The target was a bacterial dTDP-4-dehydrorhamnose 3,5-epimerase: MTYAYEDSIDGFKIKETRVYTMPQKGTFFGIHYSDEATPFSKLVSVVQGRGMDYVVDLRKDSATYLQWEAVELSADNTLAVLVPAGIGHAFISLEDNTIQLFAINKTGKDGHSKQINYEDPQIGLKLEIPITQISDYDSNAPFLEEK

The starting design was a 94-residue minibinder: MFILARVSKKQLDQKDEIEKGLEEFAKAFKKYFGVPEDDDEVFDFEIEEYKIIIESDIDIDADPDELYTIIGYLMKIFGDDVLMIIDLNKKKKQ

Computed backbone of the complex, before any changes:
């Protein structure tokens, strides 16, 4: 077996982990993002249950600006999503007792991610099921400035 | 293993560096996984504008150390602003 001791490879350095427990199906959070002032990346996975993970391109110079994608994450699949600064992140649980895990490569910065309202019409996010739980923070999030 | 990376427009201007980085990635990770240096079939790369696909049949178990090593290396190639969707168990397309 060959090992890379001369060409040592730096890995993704976990500085913080966050665990989100969602007892009720239809628990939603998002859209959250980090900006360039305090950038971080987070590796997102589901360790119990399942949910739909949404990523929204909020990078104004991107060819896919304001486009979004959805990926189902579950304890049964091996999917993970690396979400960088400038990408909005949202999630809705598709089962009771879903647990999502973030592995974050930089310290917590200013305490809170920035947010955009999930109903923003320029994004047009389509949820898989109705929301049953949402925080006031997320339900009252600002909309994007109009273009 | 299947990795879909979406890169920013700024990184498009550095396409030659991305291609060089992926060649170095293949060399380093053949060494890391103990694959013979002359095995040219270990990794497949597809580069299409802002989308990069990396595929391999390398058997990566659920050990997060292997995943974190790959992610960290690719972030150095693509930049800290790369979005990735990662499926460790997906095999190369037939």
């Amino acid at each position: 077996m060959t090992y890379a001791y001369e060409d040592s490879i730096d890995g993704f350095k976990i500085k913080e982990t966050r665990v989100y427990t969602m007892p009720q199906k239809g628990t939603f959070f998002g859209i959250h993002y980090s900006d360039e002032a305090t950038p971080f990346s987070k590796l997102v996975s589901v360790v119990q249950g399942r949910g739909m993970d949404y990523v929204v391109d909020l990078r104004k110079d991107s060819a896919t600006y304001l486009q979004w994608e959805a990926v189902e994450l579950s304890a049964d699949n091996t999917l993970a999503v690396l979400v960088p600064a400038g990408i909005g992140h949202a999630f809705i649980s598709l089962e009771d007792n879903t647990i999502q895990l973030f592995a974050i490569n930089k310290t917590g910065k200013d305490g809170h991610s920035k947010q955009i309202n999930y109903e923003d019409p320029q994004i047009g996010l389509k949820l898989e099921i109705p929301i049953t739980q949402i925080s006031d923070y997320d339900s009252n999030a600002p909309f994007l400035e109009e273009k | 293993m299947f990795i879909l990376a979406r890169v920013s427009k700024k990184q498009l201007d550095q396409k030659d560096e991305i291609e060089k980085g992926l060649e170095e990635f293949a060399k380093a990770f053949k060494k890391y996984f103990g694959v013979p240096e002359d095995d040219d079939e270990v990794f497949d790369f597809e580069i299409e504008e802002y989308k990069i696909i990396i595929e391999s049949d390398i058997d990566i178990d659920a050990d997060p150390d292997e995943l974190y090593t790959i992610i960290g290396y690719l972030m150095k190639i693509f930049g800290d602003d790369v979005l990735m969707i990662i499926d460790l168990n997906k095999k190369k397309k037939q």

All structures and binding outcomes described here came from computation, and none was measured.

The site had two main parts. The binder's fourth strand paired with a target strand through backbone hydrogen bonds to A80 and L82. Its third helix laid Y68, I71 and M75 against a hydrophobic patch formed by the target's F12, I14, L43 and L82. At the margins, binder R6 formed a salt bridge with target E69, and binder D81 hydrogen-bonded through the backbone to target R59.

## Round 1

The predicted interaction with the target suffered badly in the M75I/I86K/D87E variant, and no reliable bound arrangement emerged. Helical M75 had rested against target F12 and L82. On the fourth strand, I86 had paired with target A80, while D87 had hydrogen-bonded to T78 and touched L79. Both parts of the interface were altered together, so no single mutation could be blamed. The starting sequence remained the working design.

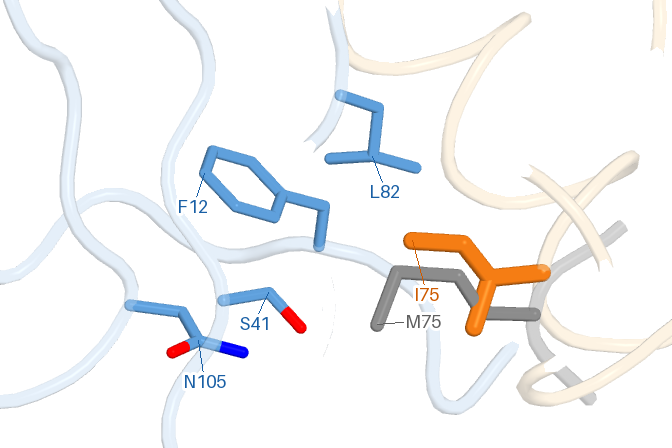
M75I near target F12, S41, L82 and N105, with the old side chain gray, the new one orange and target residues blue. Throughout, dashed lines are the polar contacts of just the one model drawn; the text goes by what most predictions agree on, which may be fewer bonds.

## Round 2

With D65E in the third helix, predicted binding was about the same as for the working design. Neither residue made a lasting target contact, so lengthening the side chain while keeping its charge probably mattered little. The mutation was not kept.

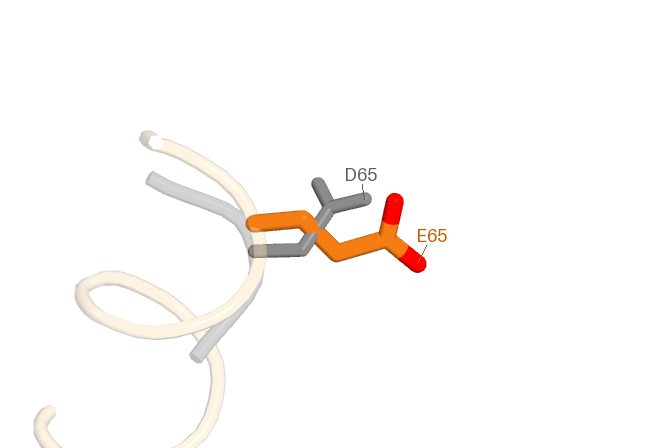
D65E, with no target residue near enough to draw.

## Round 3

The computed effect of I71V/Y73F/D81N on binding was strongly unfavorable. In the third helix, the shorter V71 still met target F12 and L43 but no longer reached L82, and F73 lost the tyrosine's contact with target I9. In the loop, N81 preserved the backbone bond to R59. Thinner helix packing was a plausible cause, despite new contacts from binder L67 and Y68. All three mutations were dropped.

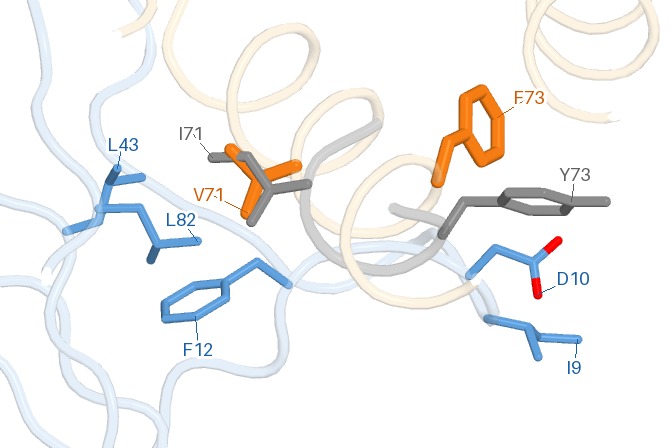
I71V and Y73F with target I9, D10, F12, L43 and L82.

## Round 4

T69S/D81K/L88I weakened modelled binding and was set aside. Helical S69 still touched target I9, and loop residue 88 still only grazed T78. K81 kept the bond to R59 and added a salt bridge to target E36, while binder K10 gained one to D61. Binder Y68, however, stopped packing against F12, a loss that the peripheral charge pairs may have been unable to offset.

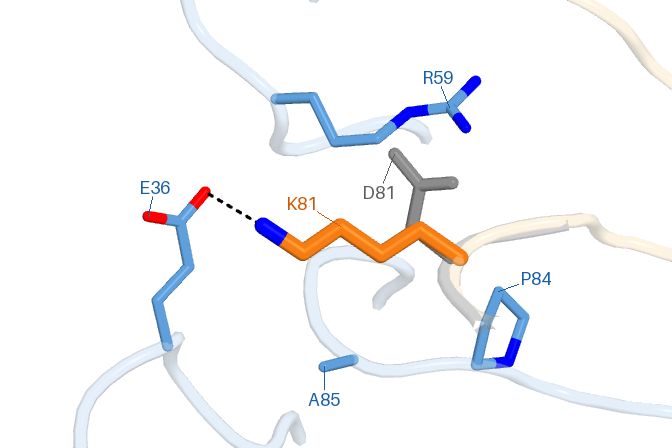
D81K with target E36, R59, P84 and A85.

## Round 5

The predicted interaction suffered in the K9R/A28G/L88I variant, which was also discarded. R9, in the first helix, brushed target A63 as well as D61. G28, in the second, lost alanine's faint contact with I9, and I88 stayed marginal. These small shifts explained little, although glycine may have destabilized its helix.

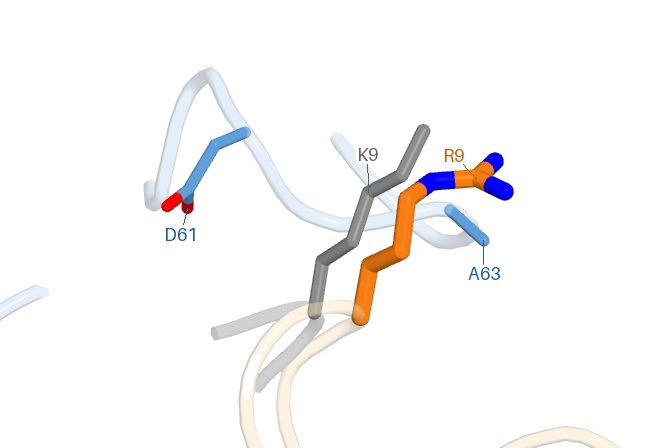
K9R with target D61 and A63.

## Round 6

With I85M in the fourth strand, computed binding matched that of the working design. Methionine exchanged contact with target V71 for contacts with E69 and V81, apparently an even trade. Isoleucine was retained.

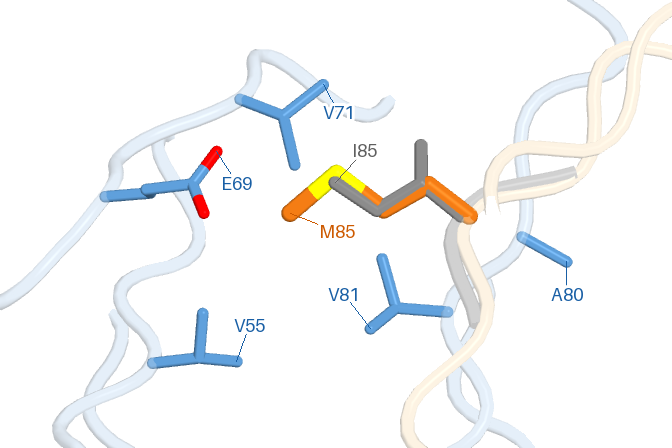
I85M with target V55, E69, V71, A80 and V81.

## Round 7

The modelled effect of M84I, also in the fourth strand, was unfavorable. Both residues paired with the backbone of target L82 and packed against it, and the variant even gained contacts elsewhere. The contacts therefore did not explain the decline, though isoleucine's branch next to the backbone may have fitted poorly. Methionine stayed.

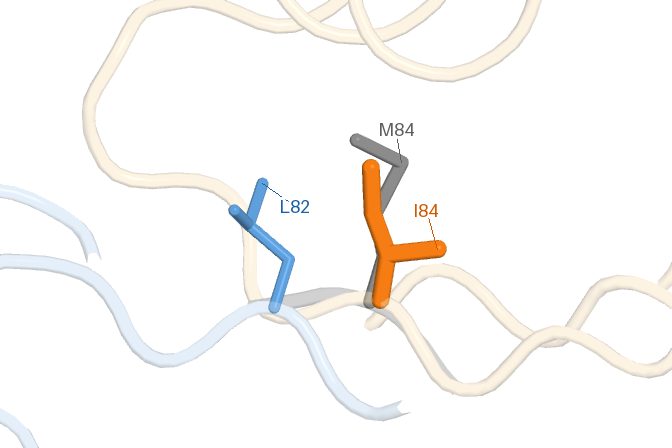
M84I beside target L82.

## Round 8

R6S/K31N/I85R left predicted binding essentially as it was. S6, in the first strand, gave up the salt bridge to target E69, and N31, in the second helix, lost contact with T2. R85 still lay against V71 and formed its own bridge to E69, as did binder K51. This suggested that the target's acid could accept a positive partner from several positions. The working design was unchanged.

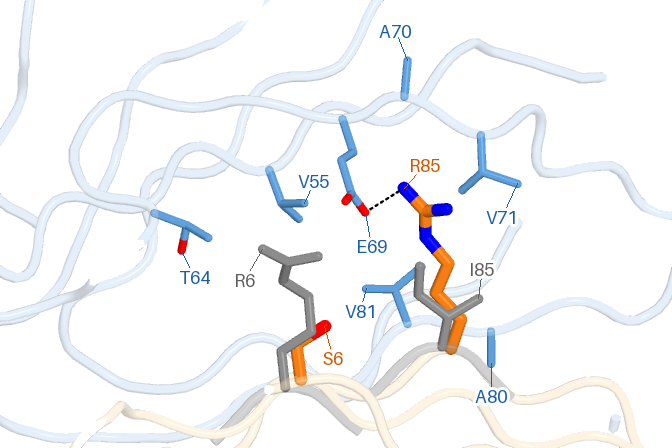
I85R and R6S with target residues including V55, E69 and V71.

## Round 9

The computed interaction suffered greatly in the D80I variant. Both residues at this loop position only skimmed target S41 and P84, and binder R6 lost its packing on E69, which seemed too little to explain the result. An acid may have suited the loop's shape, its exposure to water or the nearby target K106 better than a hydrophobic group did. The mutation was rejected.

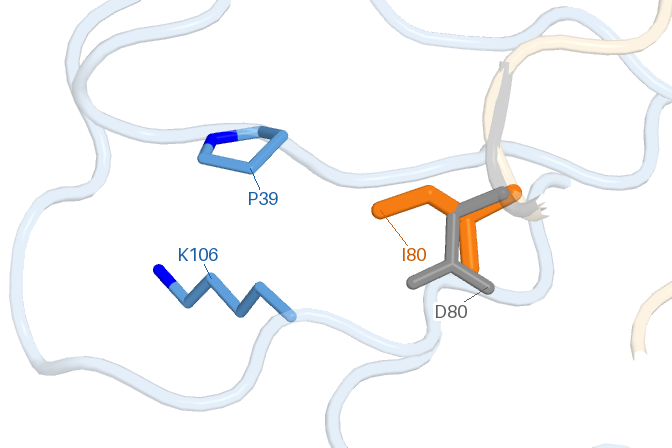
D80I with target P39 and K106.

## Round 10

With F33H/D80E/L88K in place, predicted binding was stronger than for the working design. Residue 33, in the second helix, had no stable target contact before or after. E80 kept the negative charge and the light touch on S41 and P84, while K88 lost a faint contact with T78. The gains lay elsewhere: binder A28 and E66 packed against target Y5, and E66 also hydrogen-bonded to it. The benefit was thus probably indirect and could not be assigned to one mutation. All three entered the working design.

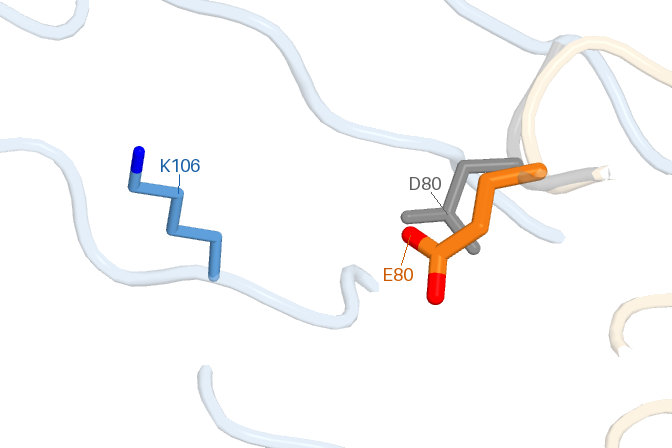
D80E with target K106.

## Round 11

The predicted effect of L67D, in the third helix, was severely unfavorable, leaving no credible model of the complex. L67 had lacked a steady target contact, although it had reached L43 in some earlier variants. Aspartate may have disturbed the binder's own packing or been repelled by the target's nearby E6, D7 and D10. Leucine was kept.

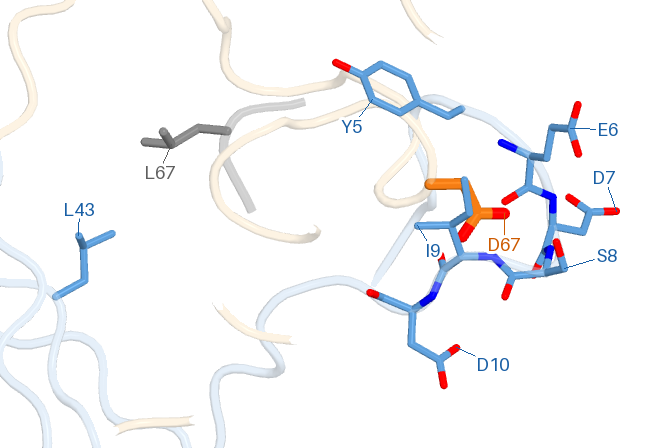
L67D laid onto the earlier design's pose, with target residues including E6, D7, D10 and L43.

## Round 12

I71T left modelled binding much as it was and was not adopted. Threonine held on to target F12 and L82 but lost L43, which binder L67 picked up, while Y68 lost its packing on F12. This helix position evidently tolerated a smaller, partly polar residue, perhaps because a neighbor could compensate.

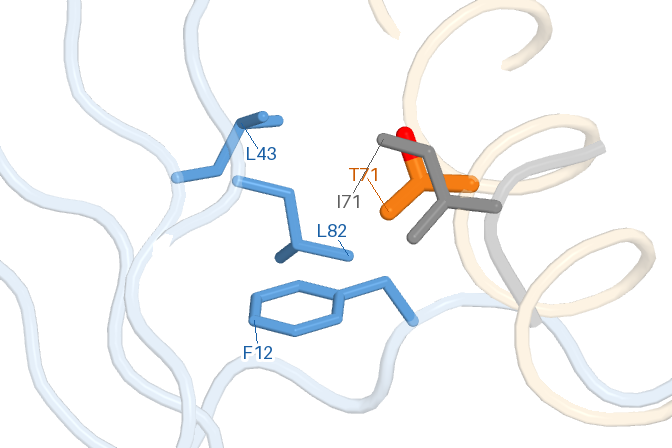
I71T with target F12, L43 and L82.

## Round 13

The predicted interaction suffered heavily in the F25Y/T69L/I71L variant. In the second helix, Y25 only grazed target Y5, against which phenylalanine had packed. In the third, L69 touched Y5 and I9 but lost threonine's packing and hydrogen bond to the backbone of A4, and L71 retained only L43. Binder E66, I70 and Y73 also stopped packing on Y5. Losses around both Y5 and the hydrophobic patch probably outweighed gains along the strand, and the variant was discarded.

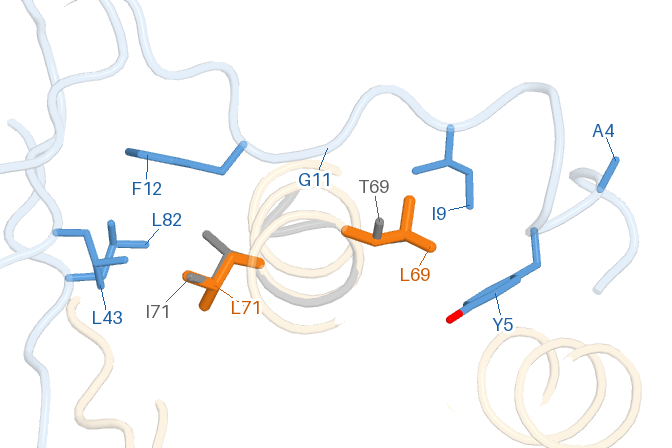
T69L and I71L with target residues including A4, Y5, F12, L43 and L82.

## Round 14

With E66W in the third helix, computed binding was weaker than for the working design. Glutamate had packed against target A4 and Y5 and hydrogen-bonded to Y5, whereas tryptophan made no lasting contact. Binder A28 and T69 also lost packing in this region, suggesting that E66 helped hold the target's N-terminal segment in place. It was retained.

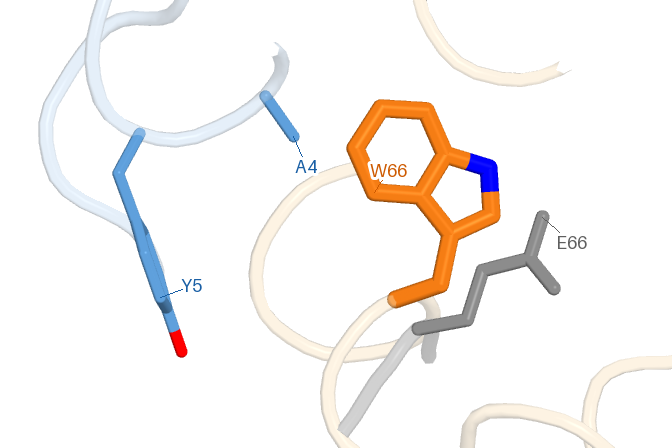
E66W with target A4 and Y5.

## Round 15

The predicted effect of M84L was favorable. Leucine kept methionine's backbone pairing and packing with target L82. Farther along the binder, D87 regained a hydrogen bond to target T78, K88 paired with its backbone, and N89 packed against it. Leucine, which branches farther from the backbone than isoleucine, may have seated the strand better and so extended the pairing. The mutation was adopted.

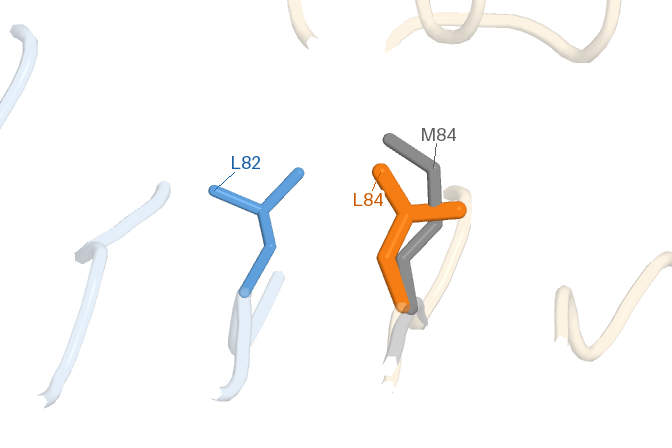
M84L beside target L82.

## The resulting design

The best design carried F33H/D80E/M84L/L88K, had a confidently modelled interface and was predicted to bind far better than the start: MFILARVSKKQLDQKDEIEKGLEEFAKAFKKYHGVPEDDDEVFDFEIEEYKIIIESDIDIDADPDELYTIIGYLMKIFGEDVLLIIDKNKKKKQ

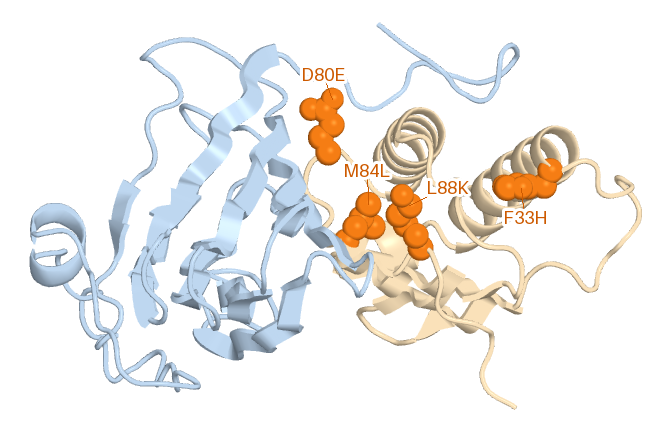
The final complex, with the target pale blue, the binder pale orange and side chains that differ from the start as orange spheres.

The predictions favored a binder strand paired with target L82, A80 and T78, with leucine at binder position 84 in preference to methionine or isoleucine. Beside it, they favored Y68, I71 and M75 over the hydrophobic patch, although threonine was tolerated at 71. Around target A4 and Y5, the favored arrangement combined hydrogen bonding from E66 with packing from A28, Y32, T69, I70 and Y73.

The models also preferred an acid at binder position 80 and leucine at 67, despite their sparse contacts. Position 65 accepted either acid, and 85 accepted several side chains with substantial nonpolar length. The changes to avoid, by these predictions, were aspartate at 67, isoleucine at 80 or 84, tryptophan at 66, and combinations that thinned the third helix's packing, even when they added contacts elsewhere.